The target is a heavy-metal-associated domain-containing protein from Negativicutes.

Target sequence: MSFIGNFQIPTNTLDLFIRSVDISSYLPGRVRLYSNNLIGNADLEAQIQSQLGSFAEIDSVQTNVTSGSILILYTPERLRQNADLRKVEEYIMTHARRK

Starting minibinder sequence: SKELERKLKILAVMLRGTIARNERKKKEELGRLSEEDIEVVDIVIRLSKSDLKKIERALRNMPSVPPSKARELIGAASRTALMGLHAYARIFNN

Folding the sequences together gives this model.
């Protein structure tokens, strides 16, 4: 059987989210993101909640369409068991925002 | 089960997007990226491709994939997708 590709996540909506999100704070197991595109956007909020909030590795996705804030809580122990993911996390934590 | 299969399909779409976006932006912004930026982008691409292959194999072999294996794969791919999102925002969105 071919890969079932008729399940559609709107590519432009997800791409807009990813391209607009910025990390406002990061601690292991807790990341706060900001997206201008989330402000006043109930459709994007619903898609973020549906796609991220359904995964077992994510404990909580809290969105605020007034502020554009997304708070993601997850359990970092399993992330840190993978050396490559640990390196990515260390990069995020140690690098200043770029301008 | 039907729910596990749905989650694997969502992750496959997310990982394909991650691979495409990172490969495109790496090419577009190569002159701006530091060696360390490039290393992280390459890690994200490699992990995403590896997880995607496992997901595609699992989807081809449903329903014979044990639920515990499907859940383990979902967990691993979710961690990859989450860290890929953070890395992308750090490297390319600012």
């Amino acid at each position: 059987m071919s890969f079932i590709g008729n399940f559609q996540i709107p590519t432009n909506t997800l791409d807009l989210f990813i391209r607009s999100v910025d990390i406002s704070s990061y601690l292991p197991g807790r990341v706060r993101l900001y997206s201008n595109n989330l402000i006043g956007n109930a459709d994007l909020e619903a898609q973020i909640q549906s796609q991220l909030g359904s995964f077992a590795e994510i404990d909580s996705v809290q969105t605020n369409v007034t502020s554009g804030s997304i708070l993601i809580l997850y359990t970092p122990e399993r992330l840190r068991q993978n050396a490559d993911l640990r390196k990515v996390e260390e990069y995020i934590m140690t690098h200043a925002r770029r301008k | 089960s039907k729910e596990l299969e749905r989650k694997l399909k969502i992750l496959a779409v997310m990982l394909r997007g991650t691979i495409a976006r990172n490969e495109r932006k790496k090419k577009e912004e190569l002159g701006r990226l530091s060696e360390e930026d490039i290393e992280v982008v390459d890690i994200v691409i490699r992990l995403s491709k590896s997880d995607l292959k496992k997901i595609e194999r699992a989807l081809r072999n449903m329903p014979s994939v044990p639920p515990s294996k499907a859940r383990e794969l979902i967990g691993a791919a979710s961690r990859t997708a989450l860290m890929g999102l953070h890395a992308y925002a750090r490297i390319f969105n600012n």

All structures and effects on binding described here came from computational prediction, and none was measured in a laboratory.

Round 1 tried R16L in the binder's first helix, replacing an arginine that had no consistent contact with the target. Our calculations indicated that it strongly disfavored complex formation, so the starting sequence remained the working design. No reliable bound arrangement emerged, a result that the contacts did not explain.

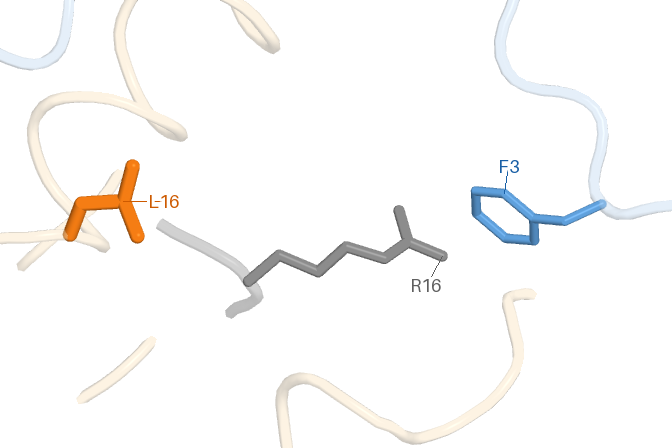
R16L is overlaid on the earlier pose with target F3, showing the old side chain in gray, the new one in orange and the target in blue. Only one of the repeated predictions is pictured each time, with dashes for its possible hydrogen bonds; the text goes by what most predictions agree on, which may be fewer bonds.

Round 2 combined I43L/L85K. Binder I43, in helix 2, lay against target D84, K87 and V88, while binder L85, in helix 3, touched target I18 and L33. Relative to the working design, the pair was predicted to bind far worse and was dropped. The binder could not be placed with confidence. Burying a lysine among hydrophobic residues was a plausible cause, though the leucine could also have contributed.

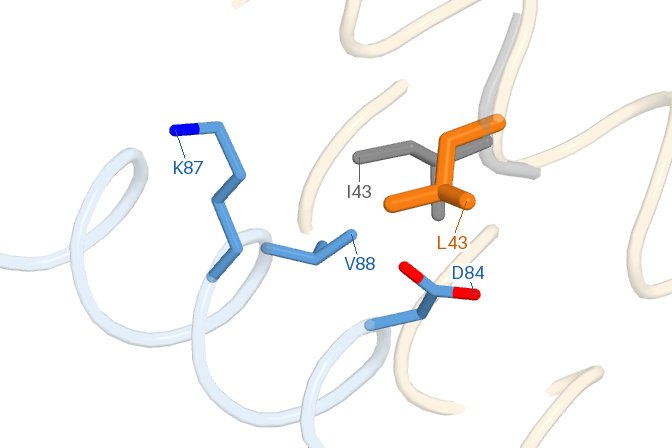
I43L is overlaid on the earlier pose beside target D84, K87 and V88.

Round 3 tested K7F/R46N. In helix 1, K7 touched target S54 and hydrogen-bonded to its backbone; in helix 2, R46 formed a salt bridge with target D84. The variant looked like a much worse binder in the prediction and was set aside. It had no dependable docking position. Phenylalanine cannot donate that hydrogen bond and asparagine cannot form a salt bridge, but neither loss was tested separately.

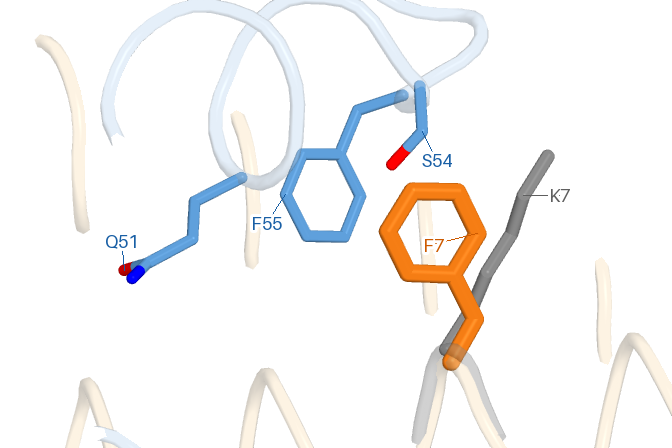
K7F is overlaid on the earlier pose with target Q51, S54 and F55.

Round 4 brought M14F/I43E. M14 reached from helix 1 to target L14 and F55, and I43 rested on target D84, K87 and V88. For this pair, the forecast was much looser binding, and the working design stood. No convincing complex formed. A rigid ring might have crowded the first site, or a negative charge might have been unwelcome at the second.

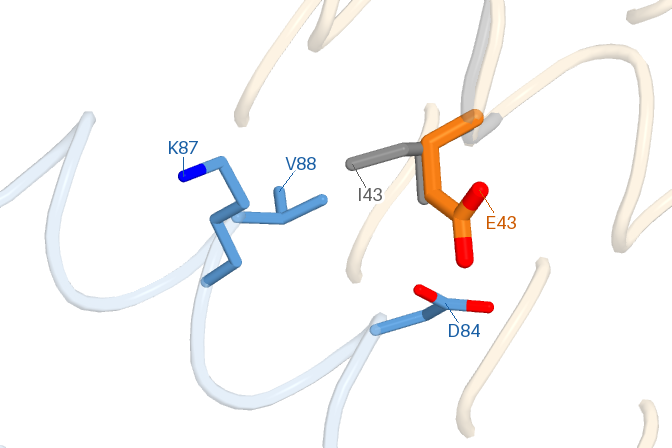
I43E is overlaid on the earlier pose next to target D84, K87 and V88.

Round 5 made L11P, at a helix 1 leucine that leaned on target F55. With proline present, the binder's hold was expected to loosen sharply, so leucine stayed. The binding geometry became uncertain. Proline lacks the backbone NH that a helix uses for hydrogen bonding, so it probably disturbed the helix as well as removing a hydrophobic contact.

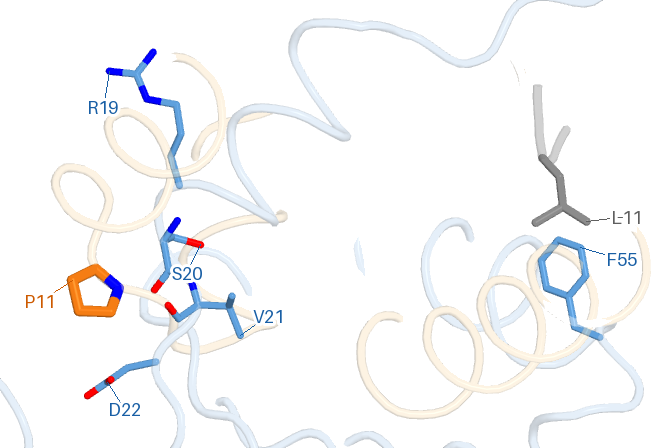
L11P is overlaid on the earlier pose with target R19, S20, V21, D22 and F55.

Round 6 introduced R90L in helix 3, where the arginine touched target I23 and hydrogen-bonded to the backbone of target H95. Our calculations indicated a roughly neutral effect on complex formation, and the mutation was not kept. Leucine nestled against target I23, I92, H95 and A96, while binder E36 lost its contact with H95. The added packing may have offset the lost hydrogen bonds.

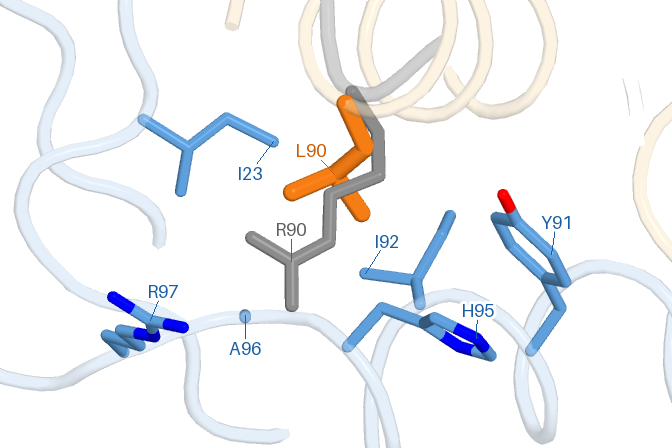
R90L is shown among target I23, Y91, I92, H95, A96 and R97.

Round 7 tried I43E alone, replacing the isoleucine that met target D84, K87 and V88. Relative to the working design, it was predicted to bind far worse and was rejected. No credible bound structure appeared, so this mutation could have accounted for round 4 without M14F. Glutamate likely put a charge where nonpolar packing was needed.

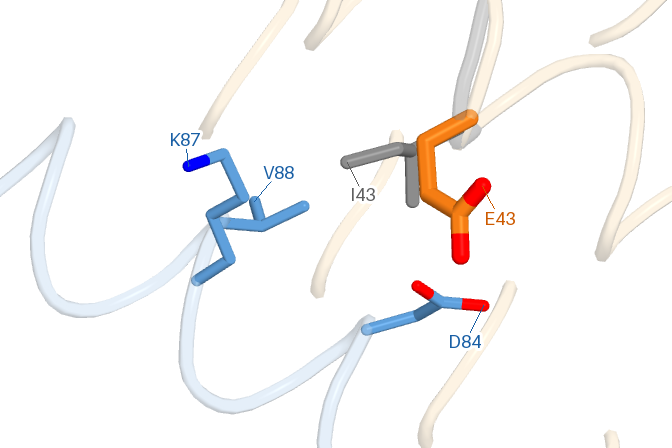
The single mutation I43E is overlaid on the earlier pose with target D84, K87 and V88.

Round 8 put a shorter acid, I43D, against the same three target residues. In the model, this variant looked like a much worse binder than the working design and was discarded. Its placement was again unreliable. Aspartate offers little hydrophobic surface and suits helices poorly, and it may also have repelled target D84.

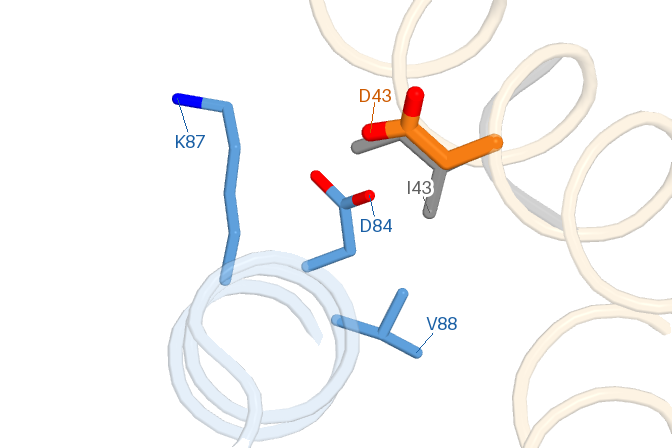
I43D is overlaid on the earlier pose beside target D84, K87 and V88.

Round 9 placed a positive charge at that site with I43K. Here the prediction was much weaker binding, and isoleucine was retained. No well-defined complex emerged, even with target D84 available as a salt bridge partner. Since both charges fared badly, the shared problem was probably the loss of isoleucine's hydrophobic fit.

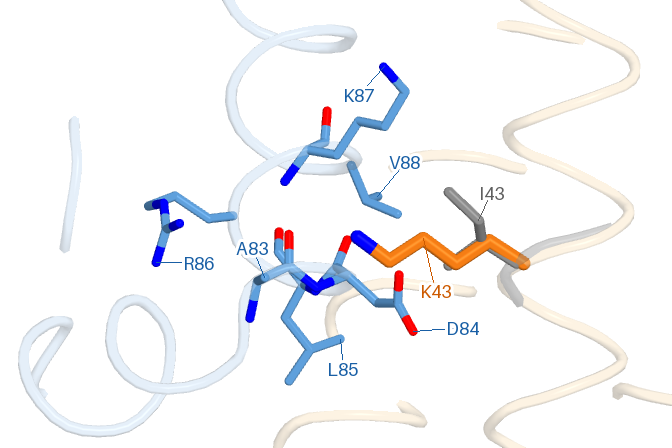
I43K is overlaid on the earlier pose along target residues A83 through V88.

Round 10 paired R46G/T80M. R46 held the salt bridge to target D84, and T80, in helix 3, only grazed target L85. With both mutations present, the binder's grip was expected to stay about the same, and neither was adopted. G46 made no lasting contact, M80 settled against target L85, and the binder shifted, trading several helix 1 contacts. Either the salt bridge was dispensable or the new packing compensated for it.

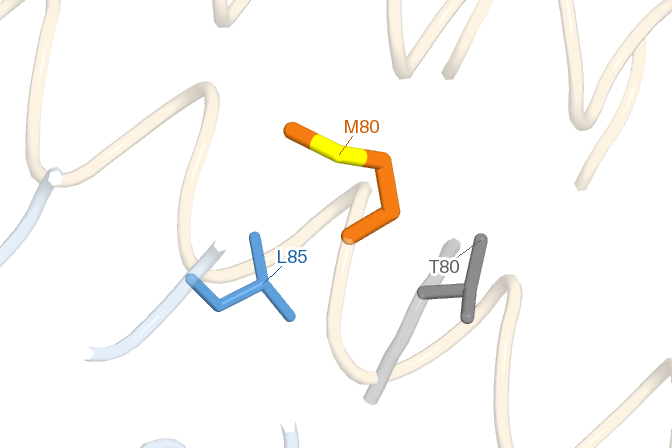
T80M is shown with target L85.

Round 11 tested I10K/L82I. In helix 1, I10 lay against target F7, I9 and F55; in helix 3, L82 touched target I72 and Y74. Our calculations indicated that the pair strongly favored complex formation, and it became the working design. K10 only brushed target S50, Q51 and S54, while I82 met target I58. Binder Y88 gained contact with target R19, and binder D37 lost its salt bridge to target R98. Lysine may have suited a more polar setting, or isoleucine may have seated helix 3 better, but the contacts did not clearly explain so large a gain, and neither mutation could be credited alone.

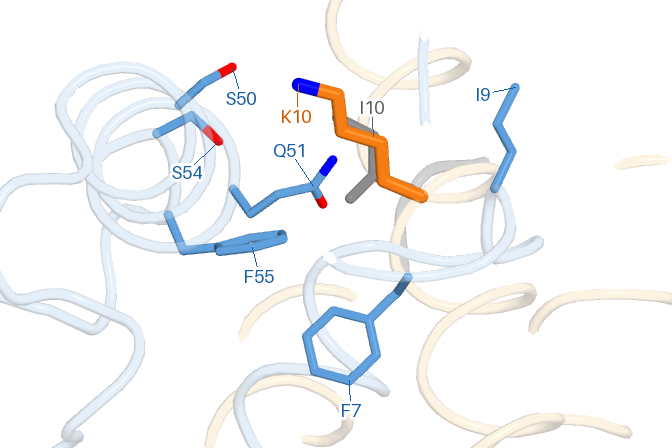
I10K is shown with target F7, I9, S50, Q51, S54 and F55.

Round 12 made E39W in helix 2, where the glutamate formed a salt bridge with target K87. Relative to the new working design, it was predicted to bind far worse, so E39 stayed. The model found no trustworthy placement. Tryptophan removed the charge pairing and may have been too bulky for the site.

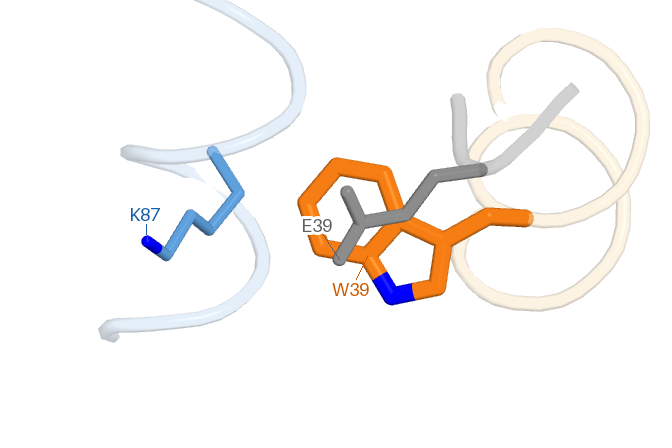
E39W is shown with target K87.

Round 13 tried H86L, at a helix 3 histidine surrounded by target Y26, V31, L33 and I92. The variant looked like a better binder in the prediction and became the working design. Leucine kept the contacts with Y26, V31 and I92 and reached target I23 in place of L33. This largely hydrophobic pocket probably preferred a side chain with no polar nitrogens to pull out of water.

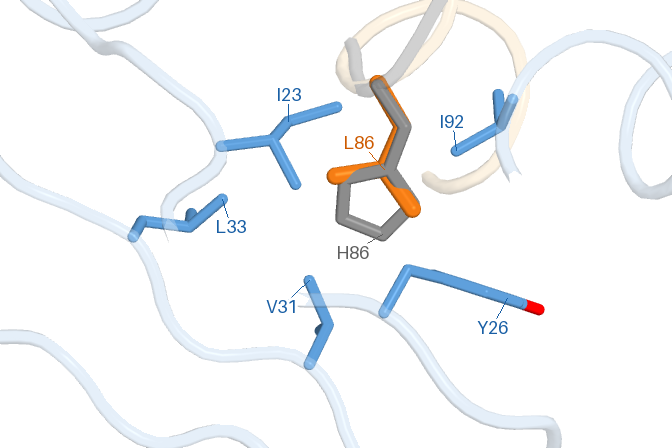
H86L is shown among target I23, Y26, V31, L33 and I92.

Round 14 combined M83Y/L86E in helix 3. M83 touched target L79, L85, V88 and E89, and L86 occupied the pocket just described. For this combination, computed binding was much looser, and both mutations were dropped. The complex had no convincing arrangement. Burying glutamate in a hydrophobic pocket was a likely cost, although tyrosine might also have fitted poorly where flexible methionine had been.

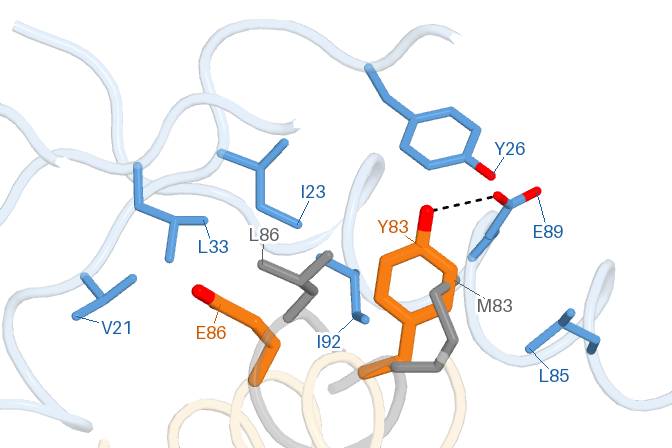
M83Y/L86E is shown with target V21, I23, Y26, L33, L85, E89 and I92.

Round 15 tested E36D/N93I. In helix 2, E36 touched target Y91 and hydrogen-bonded to target H95. N93, in the binder's closing loop, hydrogen-bonded to the backbone of target I18 and V21 and rested against R19. With the pair present, the binder's hold was expected to loosen, so it was not carried forward. D36 still touched Y91 and I93 still touched R19, but those hydrogen bonds were gone. Their loss at either site could have outweighed the new bonds from binder N94 to target D22 and R98.

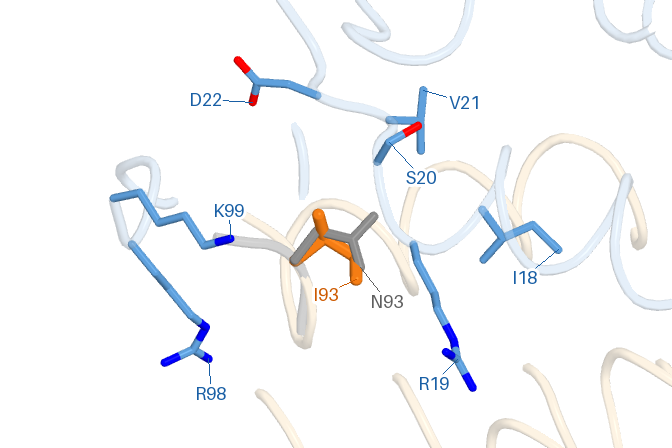
N93I is shown with target residues I18 through D22, R98 and K99.

Round 16 lengthened a helix 2 acid with D37E; the aspartate had hydrogen-bonded to target Y91. Our calculations indicated little change in complex formation, and D37 remained. Glutamate preserved the bond and added packing against Y91, while binder M14 lost touch with target L14. The site appeared to accept either length of acid.

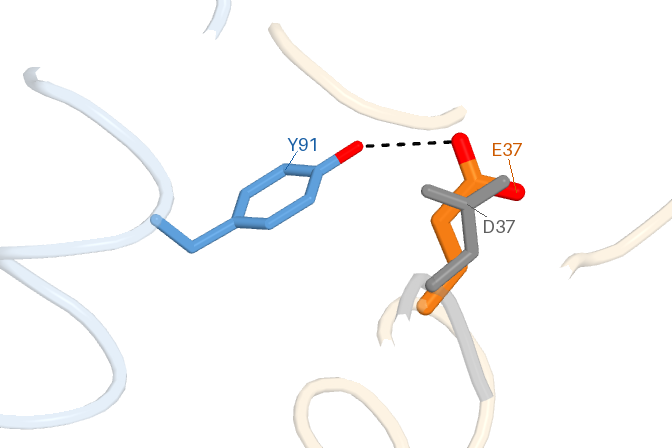
D37E is shown with target Y91.

Round 17 paired I91V/N93D. Binder I91, at the end of helix 3, touched target Y91, and N93 made its bonds to the backbone of target I18 and V21. Relative to the working design, the pair was predicted to bind worse and was set aside. Valine still reached Y91, but D93 merely skimmed target R98 and K99, which made the lost backbone bonds the likelier cause.

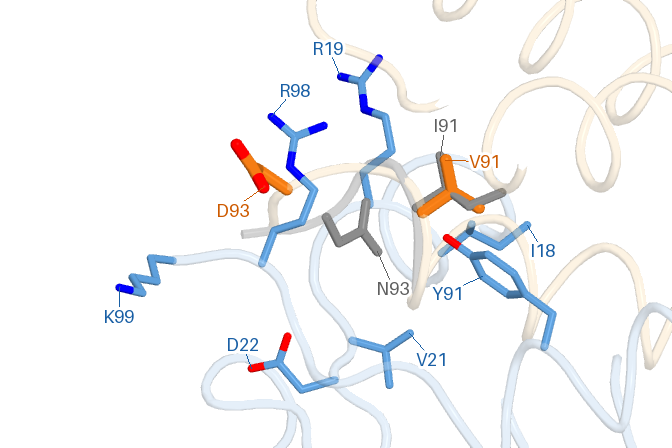
I91V/N93D is shown with target I18, R19, V21, D22, Y91, R98 and K99.

Round 18 made N93D alone, changing only the asparagine that engaged target I18, R19 and V21. The modelled variant looked like a worse binder, and asparagine was kept. Aspartate formed a salt bridge with target R97, but it sat near the like charge of target D22 and gave up the backbone bonds. Asparagine's amide can both donate and accept hydrogen bonds, which probably explained why neither aspartate nor isoleucine reproduced them.

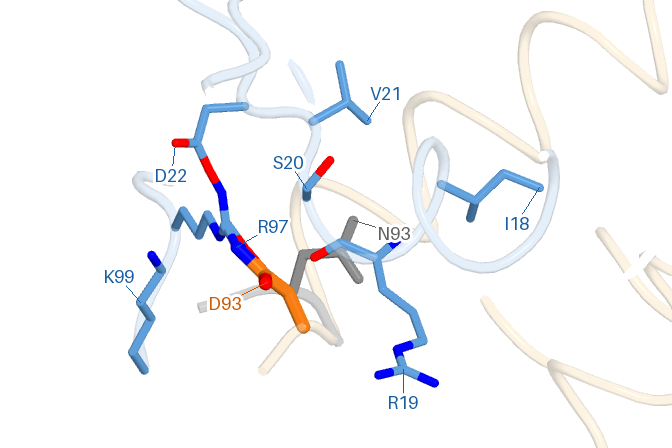
N93D is shown with target residues I18 through D22, R97 and K99.

Round 19 tried I43A, shortening the side chain that spanned target D84, K87 and V88. The prediction in this case was much looser binding, and the working design was unchanged. Alanine reached only D84, and the salt bridge from binder E39 to target K87 disappeared. Because alanine is uncharged and comfortable in a helix, the result suggested that this position needed hydrophobic bulk.

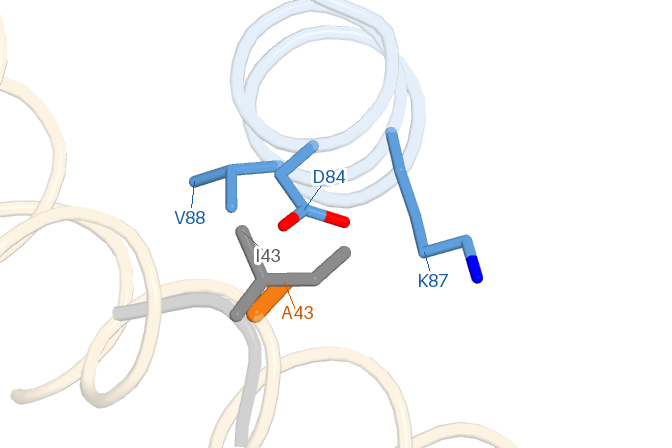
I43A is shown with target D84, K87 and V88.

The best design overall carried I10K/L82I/H86L and was predicted to bind far better than the starting sequence, with a confidently modelled interface.

Final sequence: SKELERKLKKLAVMLRGTIARNERKKKEELGRLSEEDIEVVDIVIRLSKSDLKKIERALRNMPSVPPSKARELIGAASRTAIMGLLAYARIFNN

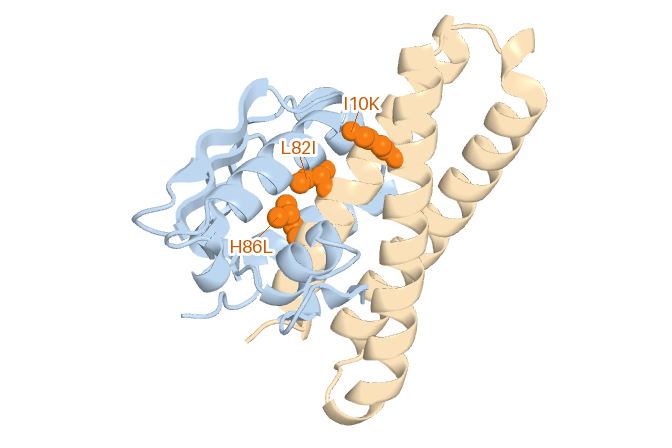
The final complex shows the target in pale blue and the binder in pale orange, with the I10K/L82I/H86L side chains as orange spheres.

For this target, the predictions favored a hydrophobic face built mainly from binder helices 2 and 3. Position 43 needed a substantial nonpolar side chain against target D84, K87 and V88, and position 86 did best with leucine among target I23, Y26, V31 and I92. Binder M83 and L85 extended that face, and binder M14 and I82 both met target F55 in the final model. Lysine at binder position 10 and isoleucine at 82 were supported only as a pair.

Around that face, the predictions favored specific polar partners: asparagine at binder position 93 for the backbone of target I18 and V21, glutamate at 39 for target K87, and either acid at 37 for target Y91. They argued against a charged or very small residue at binder position 43, tryptophan at 39, aspartate at 93, proline at 11 and, for unclear reasons, leucine at 16. Charges at binder positions 85 and 86 also looked best avoided, though each was tried only alongside another mutation.